# Shaping a nanobody against an ArsC family regulator

The target, an ArsC family transcriptional regulator from Gammaproteobacteria: MKMYGIPNCDTVRKARKFLESHDIDYEFHDFKKQGLDIDTIQTWLNKQPLDTLVNKRSTSWKQLSDEQKAALTSGSDLSVLTEMPTLIKRPVLEINASLLIGFSQAEYEELLN

The starting binder, a 124-residue nanobody: QVQLVESGGGLVQAGGSLRLSCAASRRGVDLYVMAWFRQAPGKEREFVAKINFIAKKTTYGDSVKGRFTISRDNAEYLVYLQMDSLKPEDTAVYYCAARDEVGDLRYLSNVNYWGQGTQVTVSS

A model of the two together, with the target as the first chain:
């Protein structure tokens, strides 16, 4: 199980606290310090749509050019996600064949079944 | 893929104990949860116990709570069902089950992999 995010993010802290309080082992990937490769992002997009992965209401999204937004939406150029990982909703949790995006108490409680 | 092999079934007197084992062989597939189900003659297959490998959490069917214990070997995908205080009503074929993604393995529709089953017979 691998969690991706930024450690100071509120949703990331909540998600980490949930896993740790239930004695669930996970690897944490700080994508601001360690980066994020395009192959990982493509793997996520095979499981979840772009609108689920990216926060289009974020300041980072509003800073994109129309060309960057169009390239991202079409899938022709995803490189902006590696350059501005703050576009990505946090955390991203990879668990077996499943992918959870953001933090929801209800979704994380399903991990306990 | 995943193959499940049960062992440890047999004949035992009421009040006795048995320990079932399920060995999972897997290639490139991580298991999320493993479970035991049982089927008595003329009855539907029913949930007995499960162990969640991620949450390290066990869950039991109401009819076996306090008598059965599910556990795992830390080094392997080897799961045990310790059955104590056995009753004639526990007579059934016991099946190992597994799931490789998030989901509730109490339900038959959520089982990804089945074993062949092992017979447990409890005599009065």
């Amino acid at each position: 199980m691998k969690m991706y995010g930024i450690p100071n993010c509120d949703t990331v802290r909540k998600a980490r606290k949930f896993l740790e309080s239930h004695d669930i082992d996970y690897e944490f990937h700080d994508f601001k310090k360690q980066g994020l490769d395009i192959d990982t992002i493509q793997t996520w997009l095979n499981k979840q749509p772009l609108d689920t992965l990216v926060n289009k209401r974020s300041t980072s999204w509003k800073q994109l050019s129309d060309e960057q937004k169009a390239a991202l939406t079409s899938g022709s150029d995803l490189s902006v996600l590696t350059e501005m990982p703050t576009l990505i909703k946090r955390p991203v949790l990879e668990i077996n064949a499943s992918l959870l995006i953001g933090f929801s108490q209800a979704e994380y409680e399903e991990l306990l079944n | 893929q995943v193959q499940l092999v049960e062992s440890g079934g047999g004949l035992v007197q009421a009040g006795g104990s048995l320990r079932l084992s399920c060995a999972a062989s897997r290639r490139g597939v991580d298991l999320y949860v493993m479970a035991w189900f049982r089927q008595a003659p003329g009855k539907e297959r029913e949930f007995v116990a499960k162990i969640n490998f991620i949450a390290k959490k066990t869950t039991y069917g109401d009819s076996v709570k306090g008598r059965f214990t599910i556990s795992r070997d830390n080094a392997e995908y080897l799961v045990y069902l310790q059955m104590d205080s056995l009753k004639p009503e526990d007579t059934a074929v016991y099946y190992c089950a597994a799931r490789d993604e998030v989901g509730d393995l109490r339900y038959l529709s959520n089982v990804n992999y089945w074993g062949q089953g092992t017979q447990v017979t409890v005599s009065s």

The site includes the target's final helix (Glu110 to Leu112), its terminal Asn113, and two strands joined by a turn at Asn96 and Ala97. Nearby lie target Met1, Ile24 and the acidic Asp23 and Asp25. Numbering is sequential along each chain, with no antibody scheme.

All structures and effects on binding here are computed estimates that have not been tested experimentally. Each design makes substitutions in the running best, initially the starting nanobody.

## 1. Positions 30, 55 and 100

Problem: What happens with Asp30 to Glu, Ala55 to Gly and Asp100 to Arg, one in each binding loop (CDR)?

Solution: The design is far inferior by the score and has no reliable modeled pose. Ala55 had rested on target Leu112, and Asp30's backbone had hydrogen-bonded to target Asn96. Losing the methyl or crowding the turn with arginine could be responsible.

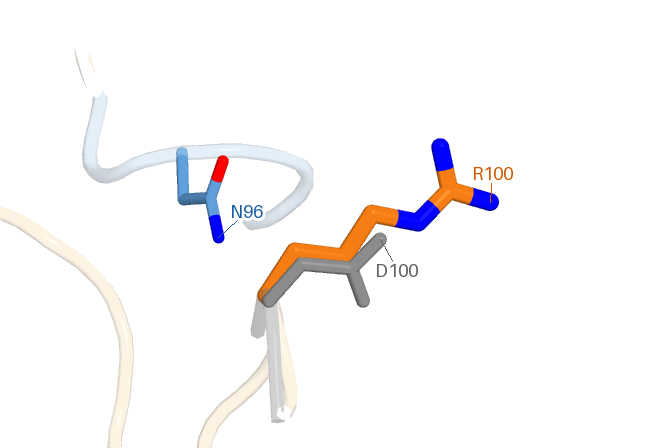
Asp100 to Arg near target Asn96, with the old side chain gray, the new one orange and the target blue. Each close-up shows one of several predicted models, with close polar atoms joined by dashes; the text follows the consensus of the predictions, so the two can differ.

## 2. Position 102

Problem: How does Val102 to Ile, in CDR3, fare?

Solution: It is superior by the score and becomes the running best. Isoleucine keeps valine's packing against target Ile95, Ser98, Glu110 and Leu111, reaches target Leu100, and adds a backbone hydrogen bond to target Ser98. The extra carbon probably fills this largely hydrophobic patch better.

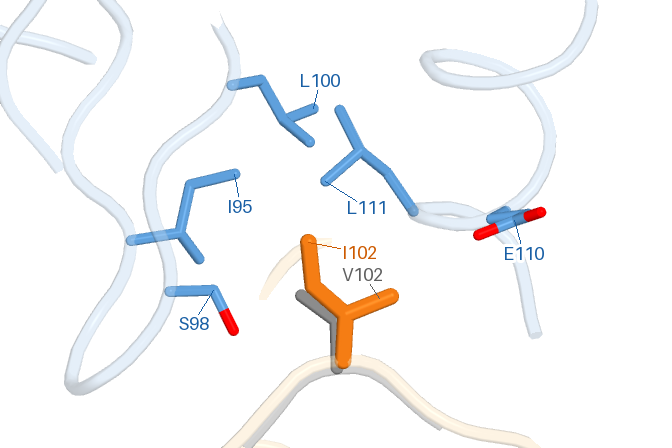
Val102 to Ile among target Ile95, Ser98, Leu100, Glu110 and Leu111.

## 3. Positions 30, 32 and 102

Problem: What about Asp30 to Val, Tyr32 to His and Ile102 to Val?

Solution: By the score, this design is inferior. Val30 adds packing on target Asn96, but His32 lacks tyrosine's hydrogen bond to the target Glu110 backbone, and Val102 falls short of target Leu100 and Leu111. Either loss may matter.

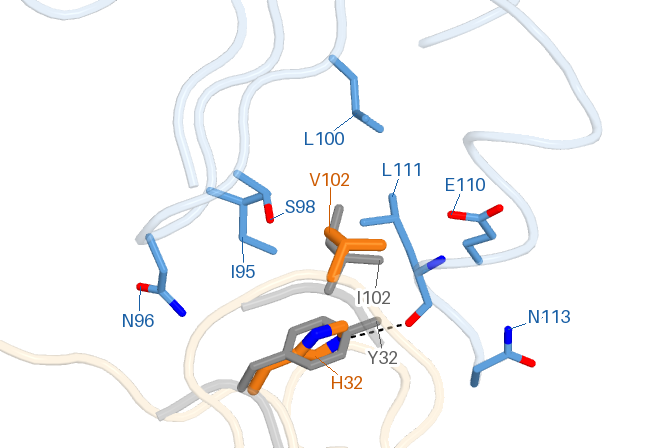
Ile102 to Val and Tyr32 to His near target Ile95, Leu100, Glu110 and Leu111.

## 4. Position 102

Problem: What does Ile102 to Gly do?

Solution: Glycine scores as inferior. Packing across the target's strands and helix shrinks to a graze of target Glu110. Binder Gly103 gains a backbone hydrogen bond there, but binder Asp30 and Tyr32 lose their hydrogen bonds, suggesting that isoleucine also helps seat CDR1.

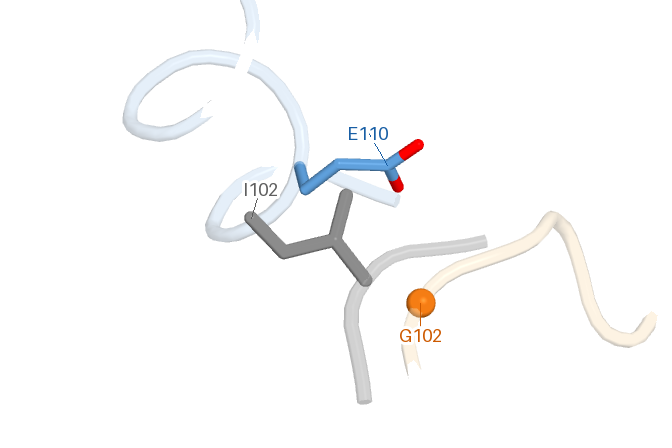
Ile102 to Gly beside target Glu110, with the old binder overlaid on the new pose.

## 5. Positions 52 and 56

Problem: How does CDR2 respond to Asn52 to Gln and Lys56 to Gln?

Solution: The result is markedly inferior by the score, with its placement uncertain. Asn52 had hydrogen-bonded to the backbone of target Leu111 and Asn113, and Lys56 had formed a salt bridge with target Asp25. Glutamine may be too long for the first role and lacks the charge for the second.

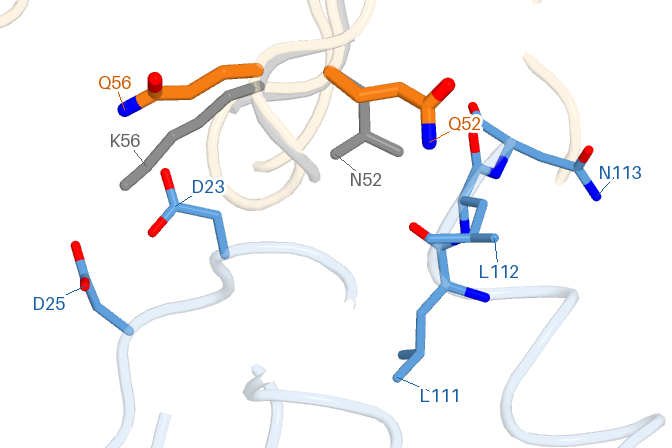
Asn52 to Gln and Lys56 to Gln, overlaid on the earlier pose near target Asp25, Leu111 and Asn113.

## 6. Positions 52 and 103

Problem: What follows from Asn52 to Asp with Gly103 to Asp?

Solution: The score rates it far inferior, and no dependable pose emerges. Aspartate matches Asn52's size but cannot donate its hydrogen bonds. Gly103 had brushed target Asn113, so both new charges might also be repelled by the target's acidic end.

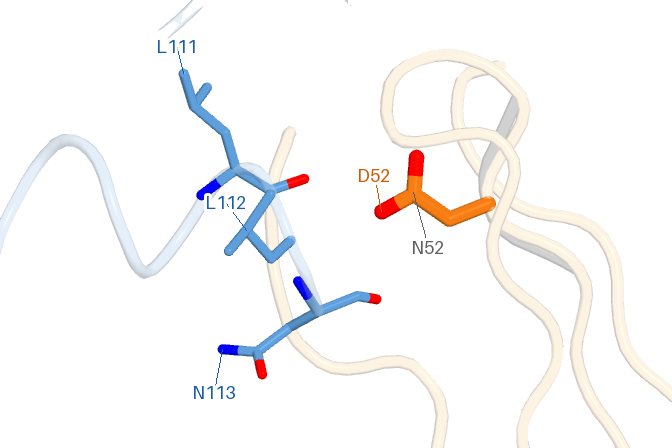
Asn52 to Asp, overlaid on the earlier pose beside target Leu111, Leu112 and Asn113.

## 7. Positions 31, 56 and 102

Problem: Where do Leu31 to Thr, Lys56 to Arg and Ile102 to Arg lead?

Solution: They give an inferior score. Position 31 still only grazes target Asn96, while Arg56 pairs with target Asp23 as well as Asp25. Arg102, however, packs only against target Glu110. New salt bridges, including one from binder Arg99 to that glutamate, apparently cannot replace the hydrophobic packing.

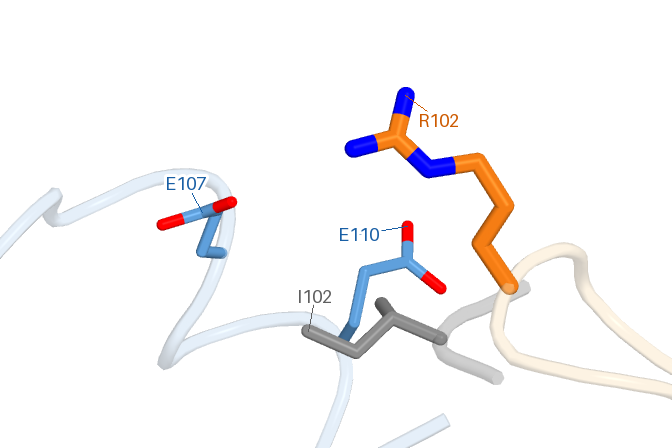
Ile102 to Arg near target Glu107 and Glu110, with the old binder overlaid on the new pose.

## 8. Positions 33 and 100

Problem: What comes of Val33 to Gln and Asp100 to Asn?

Solution: Superior by the score, this pair joins Ile102 in the running best. Val33 had no stable contact, whereas Gln33 hydrogen-bonds to the target Asn113 backbone. Asn100 turns a glancing contact into a backbone-to-backbone hydrogen bond with target Ala97. Together these seem to outweigh contacts lost at binder positions 30, 32 and 52.

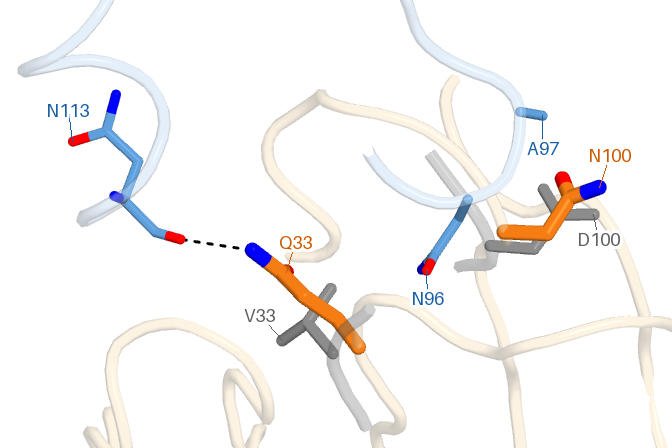
Asp100 to Asn and Val33 to Gln with target Asn96, Ala97 and Asn113.

## 9. Positions 29 and 32

Problem: How do Val29 to Glu and Tyr32 to Asn compare?

Solution: The score is essentially level, so neither is kept. Position 29 makes no lasting contact either way. Asn32 exchanges tyrosine's hydrogen bonds to the target helix backbone for one to target Asn96, while binder Leu31 loses its backbone bond to that residue.

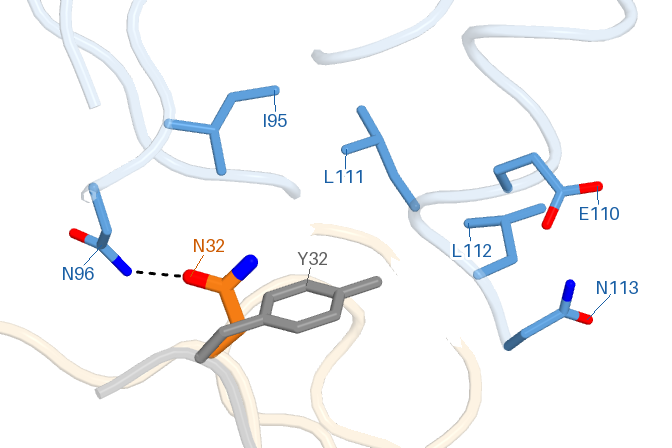
Tyr32 to Asn near target Asn96, Glu110 and Leu111.

## 10. Positions 57, 101 and 102

Problem: What is the effect of Lys57 to Asn, Glu101 to Arg and Ile102 to Tyr?

Solution: The design is greatly inferior by the score and cannot be placed with confidence. Lys57 had only skimmed target Leu112, while Glu101 had leaned on target Ala97. Tyrosine may be too bulky for isoleucine's niche, though its effect is not isolated.

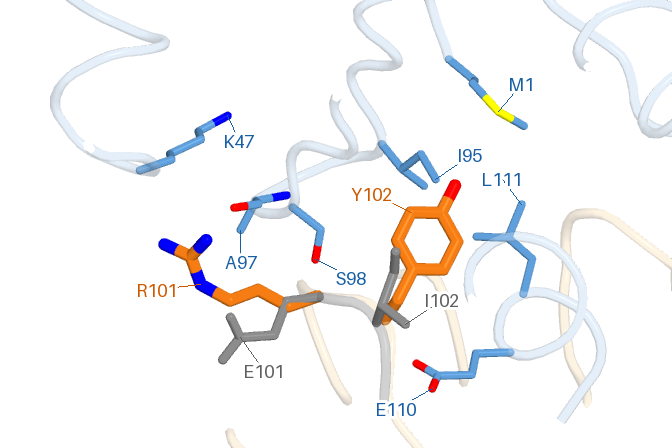
Ile102 to Tyr and Glu101 to Arg, overlaid on the earlier pose near target Ile95, Ala97 and Leu111.

## 11. Positions 30, 32 and 54

Problem: What do Asp30 to Glu, Tyr32 to Trp and Ile54 to Leu bring?

Solution: This combination is inferior by the score. Trp32 packs against target Ile95 and Leu111 but gives up tyrosine's hydrogen bonds, and Leu54 loses isoleucine's contact with target Met1. Glu30 gains a backbone bond to target Asn96 as binder Leu31 loses one.

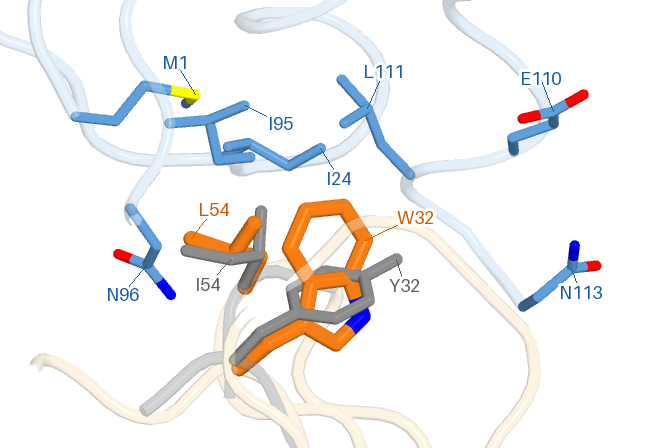
Tyr32 to Trp and Ile54 to Leu near target Met1, Ile24, Ile95 and Leu111.

## 12. Positions 29, 30 and 32

Problem: What if Val29 to Glu and Tyr32 to Asn come with Asp30 to Gly?

Solution: The design is superior by the score, and all three enter the running best. Asn32 again switches from the helix to target Asn96, while Glu29 and Gly30 merely brush the turn. Only glycine distinguishes this from design 9, so it makes the difference in this setting. It packs less than aspartate did, so the benefit may lie in backbone freedom or the removal of a charge.

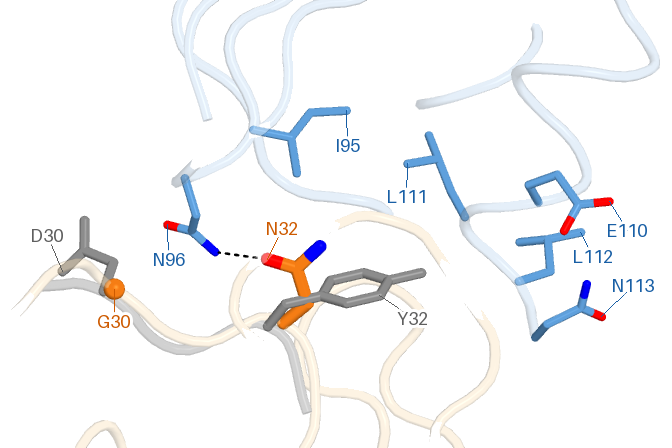
Tyr32 to Asn and Asp30 to Gly near target Asn96, Glu110 and Leu111.

## 13. Positions 33, 55 and 100

Problem: How do Gln33 to Ser, Ala55 to Phe and Asn100 to Glu perform?

Solution: By the score, they are far inferior. Phe55 reaches beyond target Leu112 to the target's Phe18, His22, Ile24 and Leu111, but hydrogen bonds vanish at binder positions 32, 33, 50 and 100. The added packing seems a poor exchange for that network.

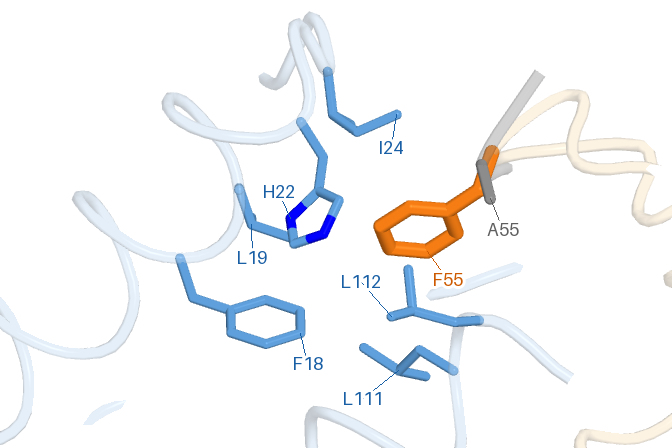
Ala55 to Phe among target Phe18, His22, Ile24, Leu111 and Leu112.

## 14. Position 52

Problem: What does Asn52 to Tyr do alone?

Solution: It scores as far inferior and leaves the pose unresolved. A large ring probably cannot fit where the short amide bonded to the backbone of target Leu111 and Asn113. Designs 5 and 6 are consistent with a need for asparagine's size and donor group.

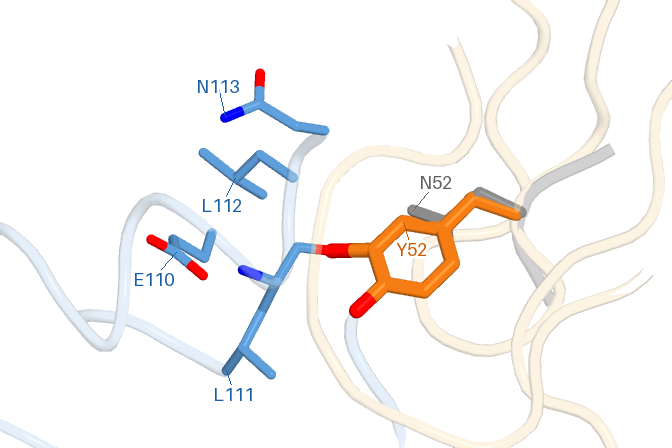
Asn52 to Tyr beside target Glu110 through Asn113.

## 15. Positions 32 and 103

Problem: What results from Asn32 to Ile and Gly103 to Pro?

Solution: The pair is sharply inferior by the score. Isoleucine cannot supply asparagine's hydrogen bond to target Asn96. Binder Ile54 also leaves target Ile95, and binder Asn100 loses its bond to target Ala97. Position 103 has no persistent contact before or after, but proline might distort CDR3.

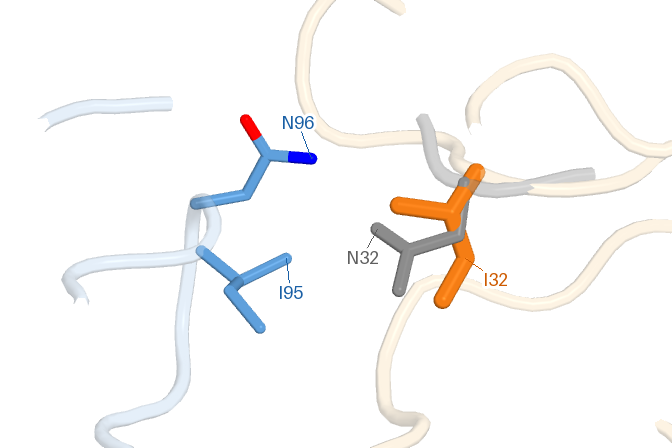
Asn32 to Ile beside target Ile95 and Asn96.

## 16. Positions 31 and 54

Problem: What about Leu31 to Arg with Ile54 to Gly?

Solution: The score is far inferior, and modeling finds no trustworthy pose. Glycine removes the side chain that covered target Met1, Ile24 and Ile95, a plausible cause. Arginine might also disturb the backbone hydrogen bond from Leu31 to target Asn96.

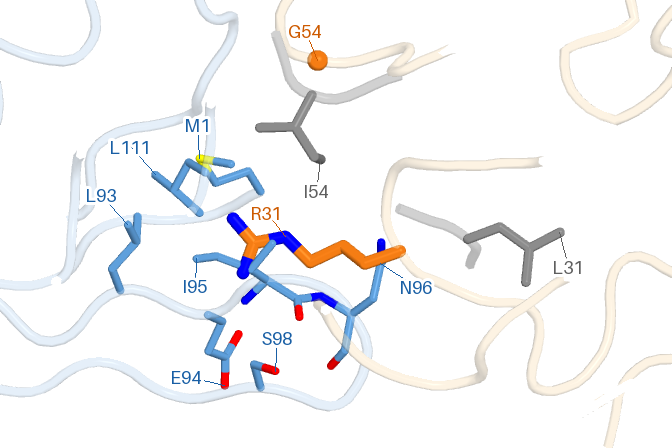
Ile54 to Gly and Leu31 to Arg, overlaid on the earlier pose near target Met1, Ile95 and Asn96.

## 17. Positions 29, 32 and 100

Problem: How do Glu29 to Val, Asn32 to His and Asn100 to Asp fare?

Solution: They are inferior by the score. Val29 and Asp100 add packing at the target's turn, and the backbone bond to target Ala97 survives. His32 hydrogen-bonds to target Leu111 instead of target Asn96. These contacts do not clearly explain the decline.

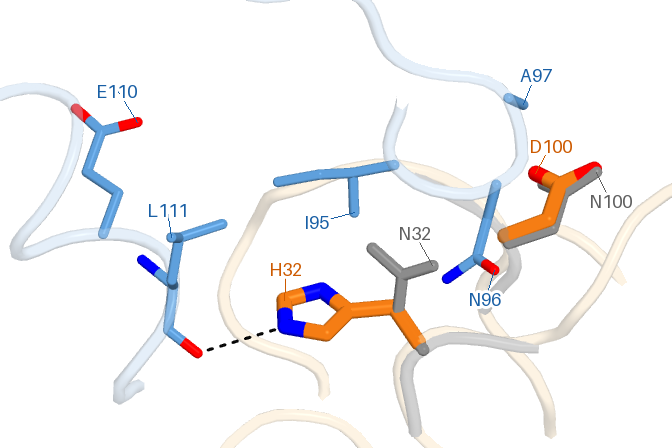
Asn100 to Asp and Asn32 to His near target Asn96, Ala97 and Leu111.

## 18. Positions 30, 32 and 33

Problem: What happens with Gly30 to Ser, Asn32 to Tyr and Gln33 to Glu?

Solution: The score marks this design inferior. Ser30 hydrogen-bonds to target Asn96 and Tyr32 returns to target Leu111, but Glu33 loses the bond to the target Asn113 backbone. Replacing that donor with an acid, or giving up glycine, may cost more than the new contacts provide.

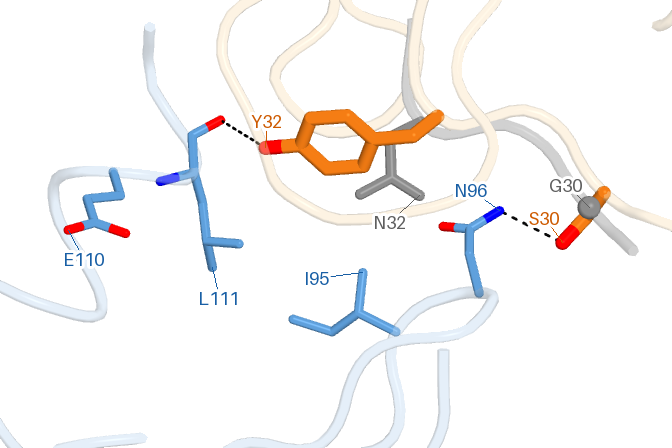
Asn32 to Tyr and Gly30 to Ser near target Ile95, Asn96 and Leu111.

## 19. Position 30

Problem: What does Gly30 to Val do alone?

Solution: Valine is inferior by the score, although it packs against target Asn96, which glycine only grazes. Since both are uncharged, this points toward backbone freedom as glycine's advantage.

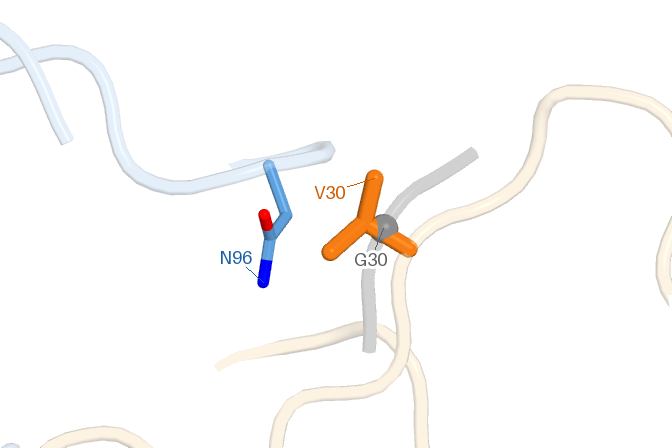
Gly30 to Val beside target Asn96.

## What this target wants

The best overall is design 12, far superior to the start by the score and with a confidently predicted interface. It carries Val29 to Glu, Asp30 to Gly, Tyr32 to Asn, Val33 to Gln, Asp100 to Asn and Val102 to Ile.

Its sequence: QVQLVESGGGLVQAGGSLRLSCAASRRGEGLNQMAWFRQAPGKEREFVAKINFIAKKTTYGDSVKGRFTISRDNAEYLVYLQMDSLKPEDTAVYYCAARNEIGDLRYLSNVNYWGQGTQVTVSS

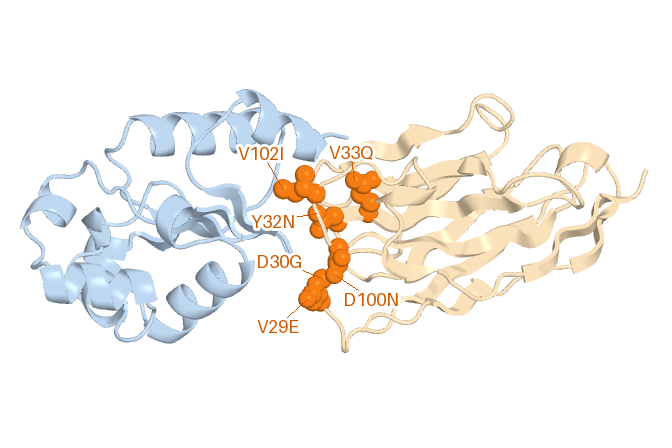
The final complex, with the target pale blue, the binder pale orange and the changed side chains as orange spheres.

The predictions favor aliphatic packing: binder Ile102 between the target's strands and helix and, on less direct evidence, Ile54 against target Met1, Ile24 and Ile95. They also favor hydrogen-bond donors facing the target's terminal backbone, chiefly binder Asn52, accompanied by Gln33 and Lys50. Binder Asn32 and the backbones of Leu31 and Asn100 hold the target's turn, with glycine preferred at position 30, while Lys56 meets target Asp23 and Asp25.

The predictions disfavor replacing Asn52, stripping the side chain from 102, and combinations that put a charge or ring there or remove the donor at 33. Added contacts alone do not reliably improve predicted binding.